User: The target is a MoaD/ThiS family protein, and the binder is a nanobody.

Target sequence: MIRVALPAHLRTLARVGAEVQLEIEGRVTQRTLLDALEARHPVLRGTIRDHVTKQRRAFVRFFACGEDLSHELPDAPLPDAVRSGAEPYVVLGAMAGG

Starting nanobody: QVQLVETGGGLVQPGGSLRLSCTASGFDLFDYEINWVRQAPGKGLEWLSSIVIKYNIRLYADSVKGRFTISRDNAKNTLYLQMNSLQPDDTAVYFCAKDDEGDGDGEYVYWGQGTQVTVSS

Here is the predicted structure of the unmutated complex.
């Protein structure tokens, strides 16, 4: 099970706890992880990525395994520790509109 | 009651260093994303750094990467921002901030007046 940690305001919006667990078939990338998250929790569509272009919103950051992944290619494979659930994929929303 | 208090600002010459403190009360820093932001005269807010203690995350804006370092003292529920190689364009009011858990509208919340950093020869 893949672990996704959300910032507090998105946890409230989606009515979830600190971490969401996802099952992803096939390749585990930032794109497939975020697609699965938005499919499980449609209210999150547009909050992390632009709902049309799928580009990361300006104040959102992605982190896993000690690395800032915010500028990595969306289709690059995520670390094995993320796939196994040993480490979370963390979404940070430093500022929402402010 | 949730509060964040910034201290440690002051006047420093170009190339100098300062360490800012952000002390939390009313909540444990462990579970929350805490951010350092600044506002230079006549400018909007600029995000600088994030920390999430629970996941051992420290992130930095490109403009400060390599010069600024965030650290913590869990016993004092305090974060630090070590700022090195300061230049005049680092002059700003510096804030630490916590995400609002309210109704999910995503508002950015400030918990103090900030601390002034002035870099001038």
């Amino acid at each position: 099970m893949i672990r996704v940690a959300l910032p507090a305001h998105l946890r409230t919006l989606a009515r979830v706890g600190a971490e969401v667990q996802l099952e992803i078939e096939g390749r585990v990338t930032q794109r497939t992880l975020l697609d699965a998250l938005e499919a499980r929790h449609p209210v999150l569509r547009g909050t992390i990525r632009d709902h049309v272009t799928k580009q990361r919103r300006a104040f959102v950051r992605f982190f896993a395994c000690g690395e800032d992944l915010s500028h990595e290619l969306p289709d690059a494979p995520l670390p094995d520790a993320v796939r196994s659930g040993a480490e979370p994929y963390v979404v940070l929303g430093a500022m929402a509109g402010g | 009651q949730v509060q964040l208090v910034e201290t440690g600002g002051g006047l420093v010459q170009p190339g100098g260093s300062l360490r800012l403190s952000c002390t939390a009360s009313g909540f444990d820093l462990f579970d929350y994303e805490i951010n350092w932001v600044r506002q230079a005269p006549g400018k909007g807010l600029e995000w600088l750094s994030s920390i999430v203690i629970k996941y051992n995350i420290r992130l930095y804006a490109d403009s400060v990467k390599g010069r600024f370092t965030i650290s913590r003292d869990n016993a004092k529920n305090t974060l630090y921002l070590q700022m090195n190689s300061l230049q005049p364009d680092d002059t700003a009011v510096y804030f630490c901030a916590k995400d609002d858990e309210g109704d999910g509208d995503g508002e950015y919340v400030y918990w103090g007046q900030g601390t002034q950093v002035t870099v001038s020869s």

What is the site like?

Model: It spans a target helix from Ala8 to Leu13, strand residues including Phe63, Val90 and Leu92, and loop residues such as Arg57, Phe59 and Met95. All structures and outcomes here are computed, with no experimental confirmation. Numbering runs sequentially along each chain, rather than by an antibody scheme. Each design mutates the template, meaning the best nanobody so far.

User: Tell me if Tyr55Pro, Asp99Ser and Gly104Ala compromise binding.

Model: Yes, predicted binding is compromised. Position 55 lies in CDR2 and the others in CDR3. Neither this design nor the starting nanobody is placed reliably on the target, so contacts cannot explain the loss.

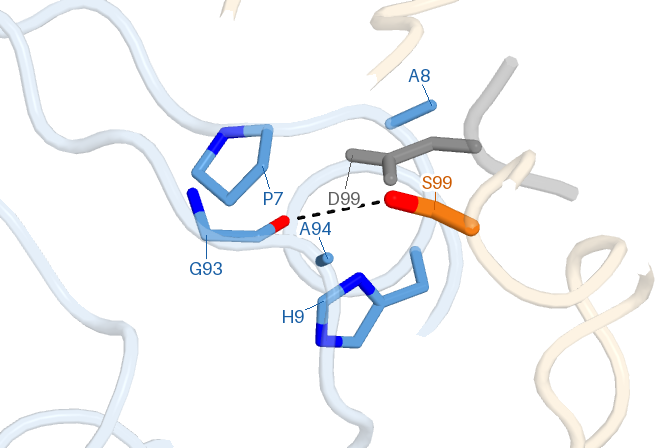
Asp99Ser is shown with the old side chain gray, the new one orange, and target residues, including Ala8, His9 and Gly93, blue. These views use one predicted model apiece and draw its polar contacts as dashes; only those that persist from model to model count as bonds in the text.

User: How would Val52Ile and Arg58Trp change the interaction?

Model: They likely wouldn't change it, according to the prediction. Both add hydrophobic bulk to CDR2, but the nanobody's placement stays uncertain. The starting sequence remains the template.

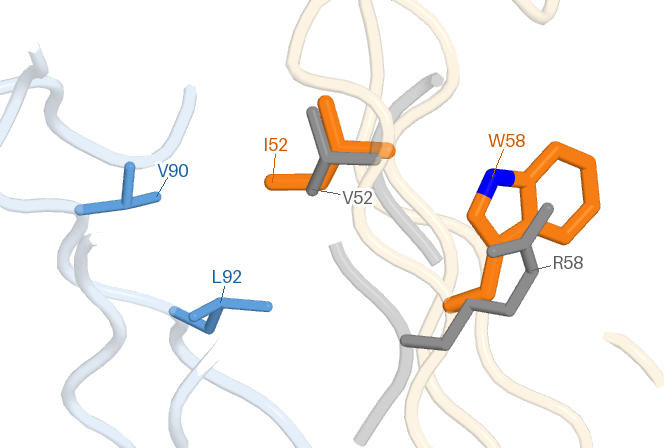
Val52Ile and Arg58Trp are shown with target Val90 and Leu92.

User: Does binding survive Asp99Glu, Asp103Pro and Val109Phe intact?

Model: Yes, and it is predicted to improve. With these CDR3 mutations, a well-defined complex emerges. Glu99 rests against target Ala8 and hydrogen-bonds to its backbone, Pro103 meets target Thr12, and Phe109 lies against target Met95. Glutamate's longer reach and an aromatic ring beside methionine plausibly help, though their effects cannot be separated. All three enter the template.

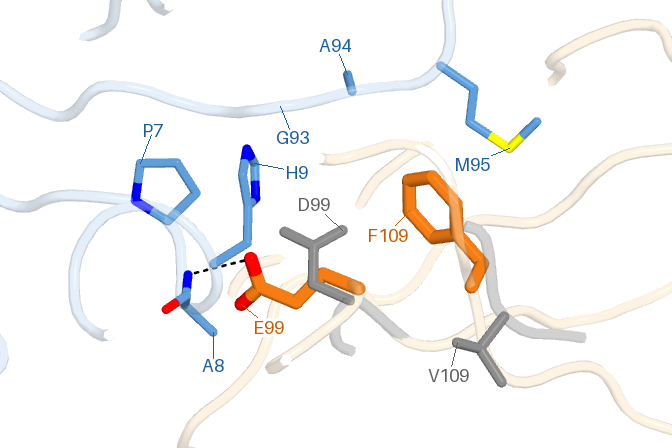
Asp99Glu and Val109Phe are shown with target Ala8, His9, Ala94 and Met95.

User: Can you tell me whether Ile57Phe, Glu99Phe and Pro103Asn damage the interface?

Model: Yes, predicted binding suffers greatly, and no reliable complex remains. In the template, CDR2's Ile57 nestles against target Phe63, Val90 and Leu92, while binder Glu99 and Pro103 hold the helix. Phenylalanine cannot make glutamate's hydrogen bond, and either new ring may crowd the interface.

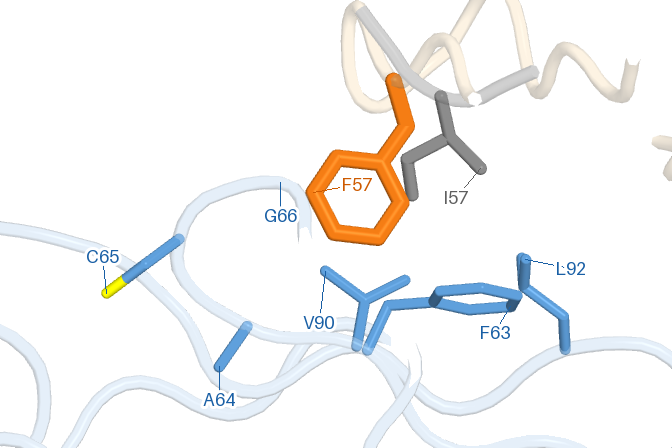
Ile57Phe is shown with target Phe63, Val90 and Leu92.

User: After Gly104Ser, Gly106Ile and Glu107Pro, does the binder attach better than before?

Model: Yes, it is predicted to attach better. In CDR3, both glycines only graze target His9, and Glu107 has no steady partner. Now Ser104 leans on target His9, Ile106 on target Phe59, and Pro107 on both, plus target Gly93. Binder Asp105 also gains contact with target Thr47 and hydrogen-bonds through its backbone to target Arg57. A stiffer, more hydrophobic loop may suit these rings. This becomes the template.

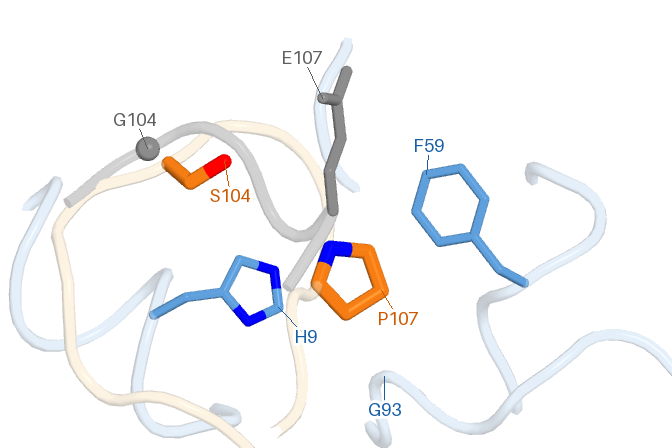
Glu107Pro and Gly104Ser are shown with target His9, Phe59 and Gly93, with the old binder overlaid on the new pose.

User: Tell me if Pro103Asp, Ser104Pro and Ile106Gly compromise binding.

Model: Yes, modelled binding weakens. Asp103 loses proline's contacts with target Thr12 and Leu13, Pro104 meets target Leu13 instead of His9, and Gly106 gives up target Phe59. Binder Asp105 also lets go of its partners. New contacts elsewhere, including binder Tyr108 against target His9, apparently fail to compensate.

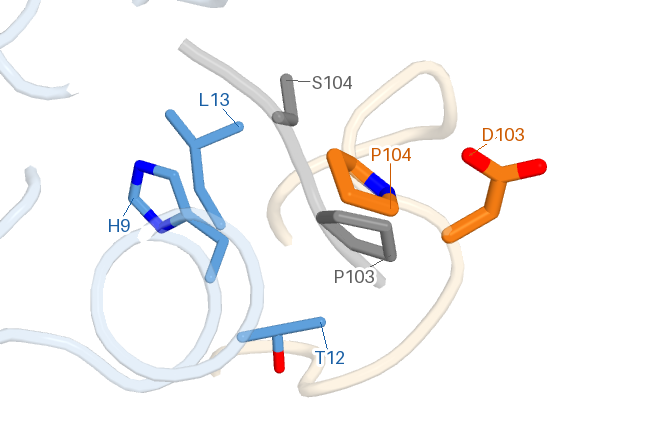
Ser104Pro and Pro103Asp are shown with target His9, Thr12 and Leu13.

User: How would Glu101Asp change the interaction with the target?

Model: It is expected to stay about the same. Either residue at this CDR3 position touches target Ala8 and hydrogen-bonds through its own backbone to target Thr12, which may explain why side-chain length matters little. The template keeps Glu101.

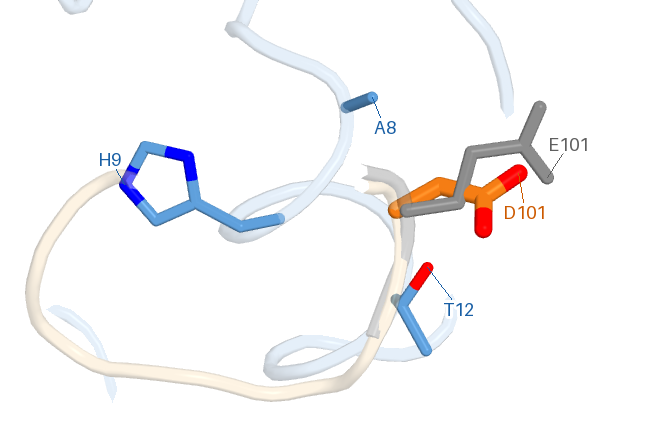
Glu101Asp is shown with target Ala8, His9 and Thr12.

User: Does binding survive Glu33Gln, Asp105Ser and Ile106Gly intact?

Model: No, it is predicted to weaken. In CDR1, Glu33 hydrogen-bonds to the backbone of target Gly93 and Ala94; glutamine keeps only the Gly93 bond and touches target Leu92. Binder positions 105 and 106 lose target Thr47, Arg57 and Phe59, and the neighbouring binder Pro107 disengages too. Loosening of CDR3 may therefore contribute.

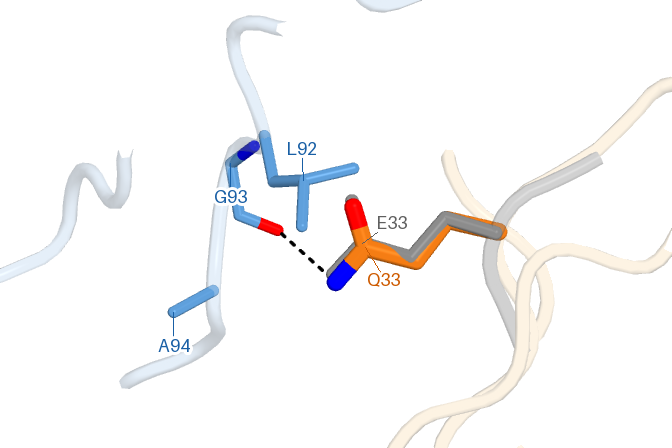
Glu33Gln is shown with target Leu92, Gly93 and Ala94.

User: Can you tell me whether Ser50Tyr, Ser104Gln and Ile106Gln damage the interface?

Model: Yes, computed binding suffers badly, and the placement becomes uncertain. CDR2's Ser50 sits just within reach of target Ala94, so tyrosine may not fit. The glutamines replace a small residue against target His9 and a hydrophobic one against target Phe59. Any of these could be responsible.

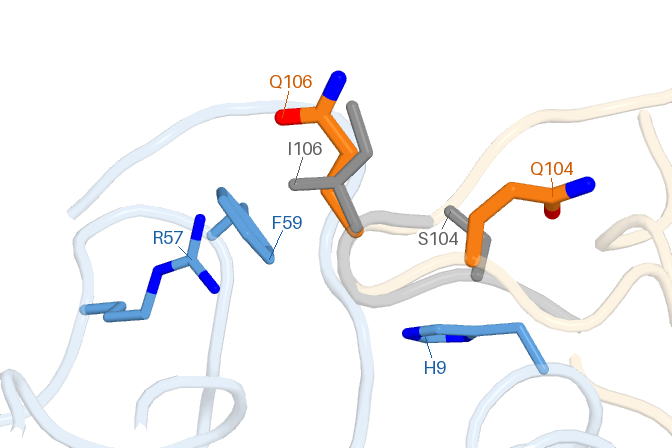
Ser104Gln and Ile106Gln are shown with target His9, Arg57 and Phe59.

User: Could you say whether the binder attaches better after Glu33Arg?

Model: It is predicted to attach far less well. Arginine keeps the hydrogen bond to target Gly93 but loses target Ala94. In CDR3, Asp105 loses its bond to target Arg57, and Pro107 leaves target Phe59. A long, positive side chain seems hard to accommodate here without disturbing that loop.

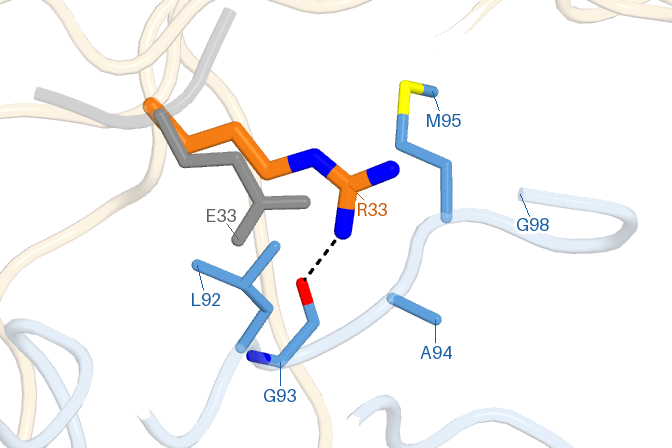
Glu33Arg is shown with target Leu92, Gly93, Ala94 and Met95.

User: Tell me if Glu33Ala, Ser104Gly and Ile106Glu compromise binding.

Model: Yes, predicted binding is compromised. Ala33 has no lasting contact, and Gly104 only skims the helix where serine presses on target His9. Glu106 stays against target Phe59, and both it and binder Asp105 form salt bridges with target Arg57. Those charge pairs apparently do not repay what is lost.

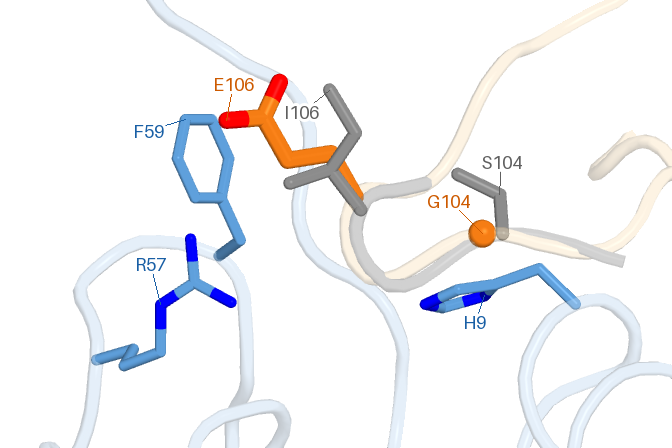
Ile106Glu and Ser104Gly are shown with target His9, Arg57 and Phe59.

User: How would Tyr55Met, Gly102Tyr and Ile106Gln change the interaction?

Model: They would weaken it greatly in the prediction, and the nanobody shifts. Tyr55 covers target Ala5, Pro88 and Val90 and hydrogen-bonds to target Glu19; methionine retains only Val90. In CDR3, Tyr102 makes fuller contact with target Thr12 than glycine does, but Gln106 loses target Phe59. With both loops affected, no single cause stands out.

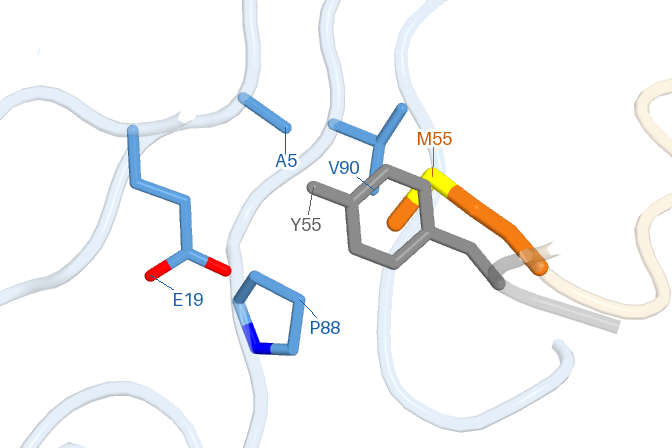
Tyr55Met is shown with target Ala5, Glu19, Pro88 and Val90.

User: Does binding survive Tyr55Ala and Leu59Ser intact?

Model: No, modelled binding weakens sharply, leaving no dependable pose. Alanine removes tyrosine's ring and hydroxyl, while serine replaces a leucine lying against target Phe63 and Asp68. Together they probably strip too much nonpolar surface from CDR2.

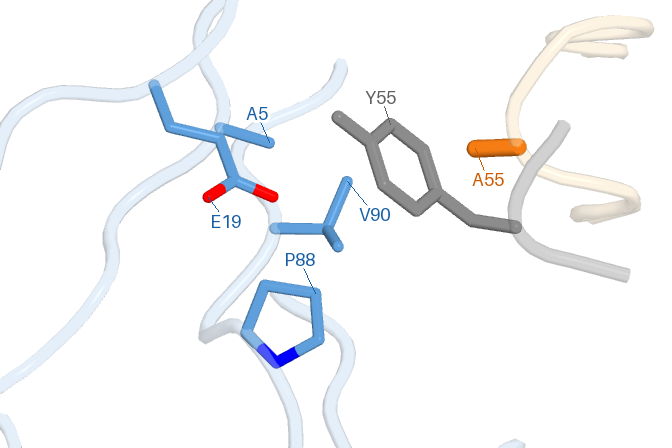
Tyr55Ala is shown with target Ala5, Glu19, Pro88 and Val90.

User: Can you tell me whether Ile57Leu, Glu99Leu and Pro107Trp damage the interface?

Model: Yes, binding is expected to suffer severely, and the nanobody has no clear placement. Leu57 changes the branching against target Phe63 and Val90, and Leu99 cannot reproduce the hydrogen bond to target Ala8. Tryptophan may be too large for proline's niche among target His9, Phe59 and Gly93.

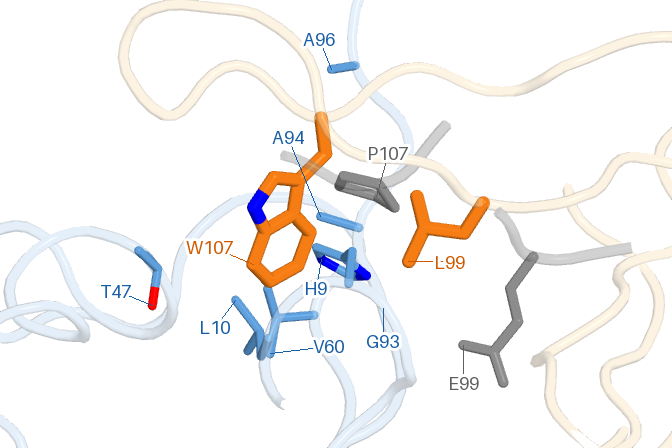
Pro107Trp and Glu99Leu are shown with target His9, Leu10, Thr47 and Gly93.

User: After Glu101Asp and Asp105Pro, does the binder attach better than before?

Model: Yes, it is predicted to attach better. Asp101 keeps glutamate's contacts. Pro105 trades aspartate's hold on target Thr47 and Arg57 for light touches on target His9, Leu10, Leu13, Thr47 and Phe59. Binder Ser104 gains a hydrogen bond from its backbone to target His9, while binder Glu33 loses its bond to target Gly93. Since Glu101Asp alone changes little, proline probably supplies the gain, perhaps by shaping the loop. Both join the template.

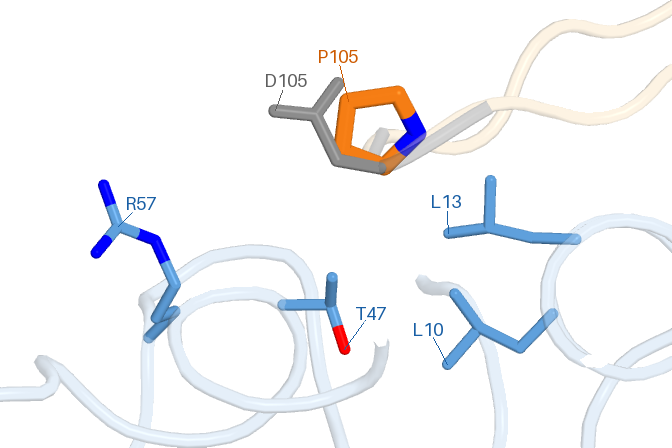
Asp105Pro is shown with target Leu10, Leu13, Thr47 and Arg57.

User: Tell me if Ala97Tyr, Asp100Asn and Ser104Gly compromise binding.

Model: Yes, predicted binding is heavily compromised. In CDR3, Tyr97 keeps alanine's contact with target Met95 and adds a hydrogen bond, while Asn100 gains a backbone bond with target His9. However, Gly104 loses serine's bond to that histidine, binder Asn35 leaves target Met95, and binder Pro103 leaves target Leu13. This mixed exchange does not explain so large a drop.

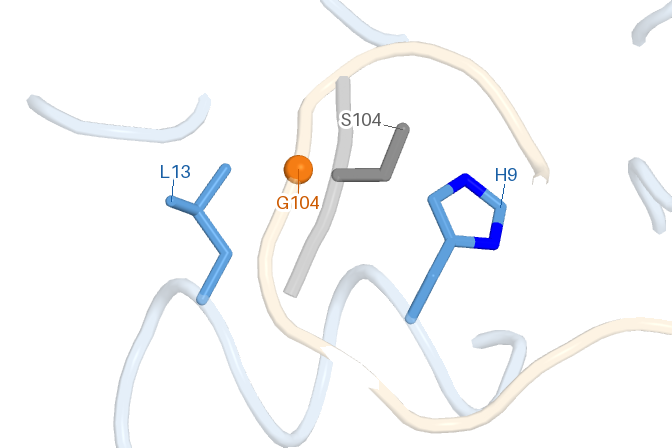
Ser104Gly is shown with target His9 and Leu13.

User: How would Val52Ala, Tyr55Phe and Leu59Phe change the interaction?

Model: They are predicted to weaken it greatly. Ala52 settles against target Leu92, which valine only brushes, and binder Phe59 extends beyond target Phe63 to Arg61, Leu92 and Ala94. Phe55 preserves the ring contacts but loses the hydrogen bond to target Glu19. The missing hydroxyl may matter, although this design does not isolate it.

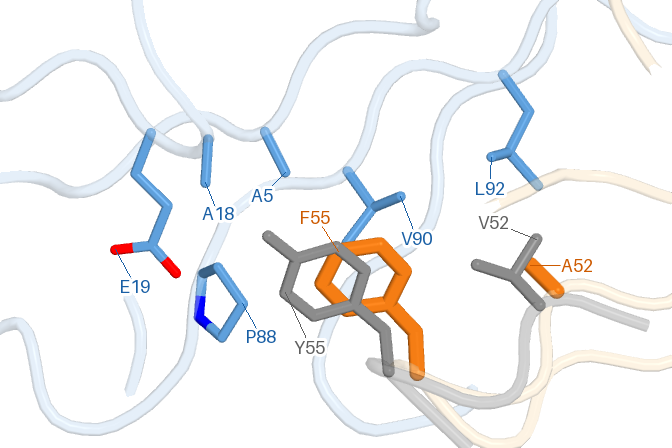
Tyr55Phe and Val52Ala are shown with target Ala5, Glu19, Pro88, Val90 and Leu92.

User: Does binding survive Glu33Leu intact?

Model: Yes, and predicted binding improves. In the current template, Glu33 only grazes target Leu92 and Gly93, whereas leucine packs against Leu92. Exchanging a poorly engaged charge for hydrophobic contact plausibly helps, even though binder Ser104 loses its hydrogen bond to target His9. Leu33 enters the template.

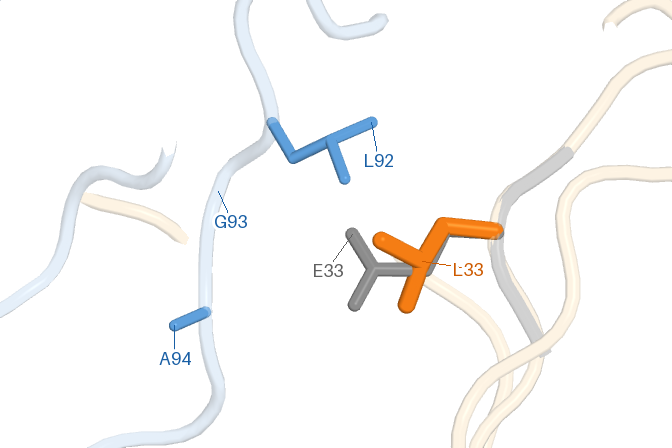
Glu33Leu is shown with target Leu92, Gly93 and Ala94.

User: Which design is best overall?

Model: This latest one, with a confidently modelled interface and far better predicted binding than the start. It carries Glu33Leu, Asp99Glu, Glu101Asp, Asp103Pro, Gly104Ser, Asp105Pro, Gly106Ile, Glu107Pro and Val109Phe.

Final sequence: QVQLVETGGGLVQPGGSLRLSCTASGFDLFDYLINWVRQAPGKGLEWLSSIVIKYNIRLYADSVKGRFTISRDNAKNTLYLQMNSLQPDDTAVYFCAKEDDGPSPIPYFYWGQGTQVTVSS

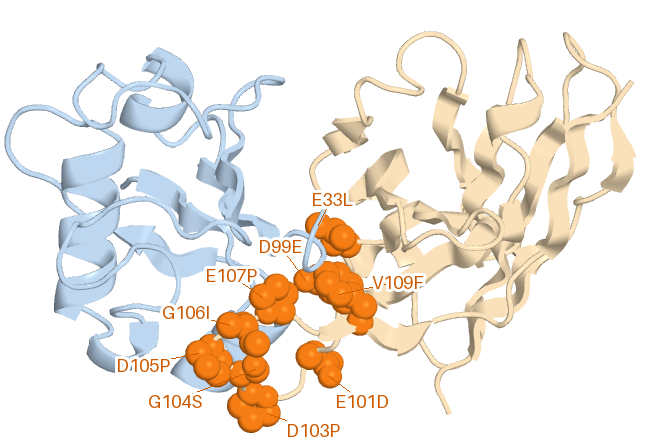
The whole final complex is shown with the target pale blue, the binder pale orange, and side chains that differ from the start as orange spheres.

User: What does this target want from a binder?

Model: The predictions favor a proline-rich CDR3 with less charge and less glycine. Along the helix, binder Glu99 hydrogen-bonds to target Ala8, position 101 accepts either acidic residue, Pro103 covers target Thr12 and Leu13, and a small Ser104 meets target His9. Proline is favored at binder position 105, and at 107, where it fits among target His9, Phe59 and Gly93.

Elsewhere they favor hydrophobic side chains: binder Leu33 against target Leu92, Ile57 against target Phe63, Val90 and Leu92, and Phe109 with framework Val37 and Trp111 around target Met95. Binder Tyr55 offers both a ring for target Ala5, Pro88 and Val90 and a hydroxyl for target Glu19.

They disfavor arginine at binder position 33. Designs that replace the binder's Tyr55, Ile57, Glu99, Pro103, Ser104, Ile106 or Pro107 also fare worse, though always with several mutations at once. Extra salt bridges or bulky rings bring no predicted gain in designs that sacrifice these residues.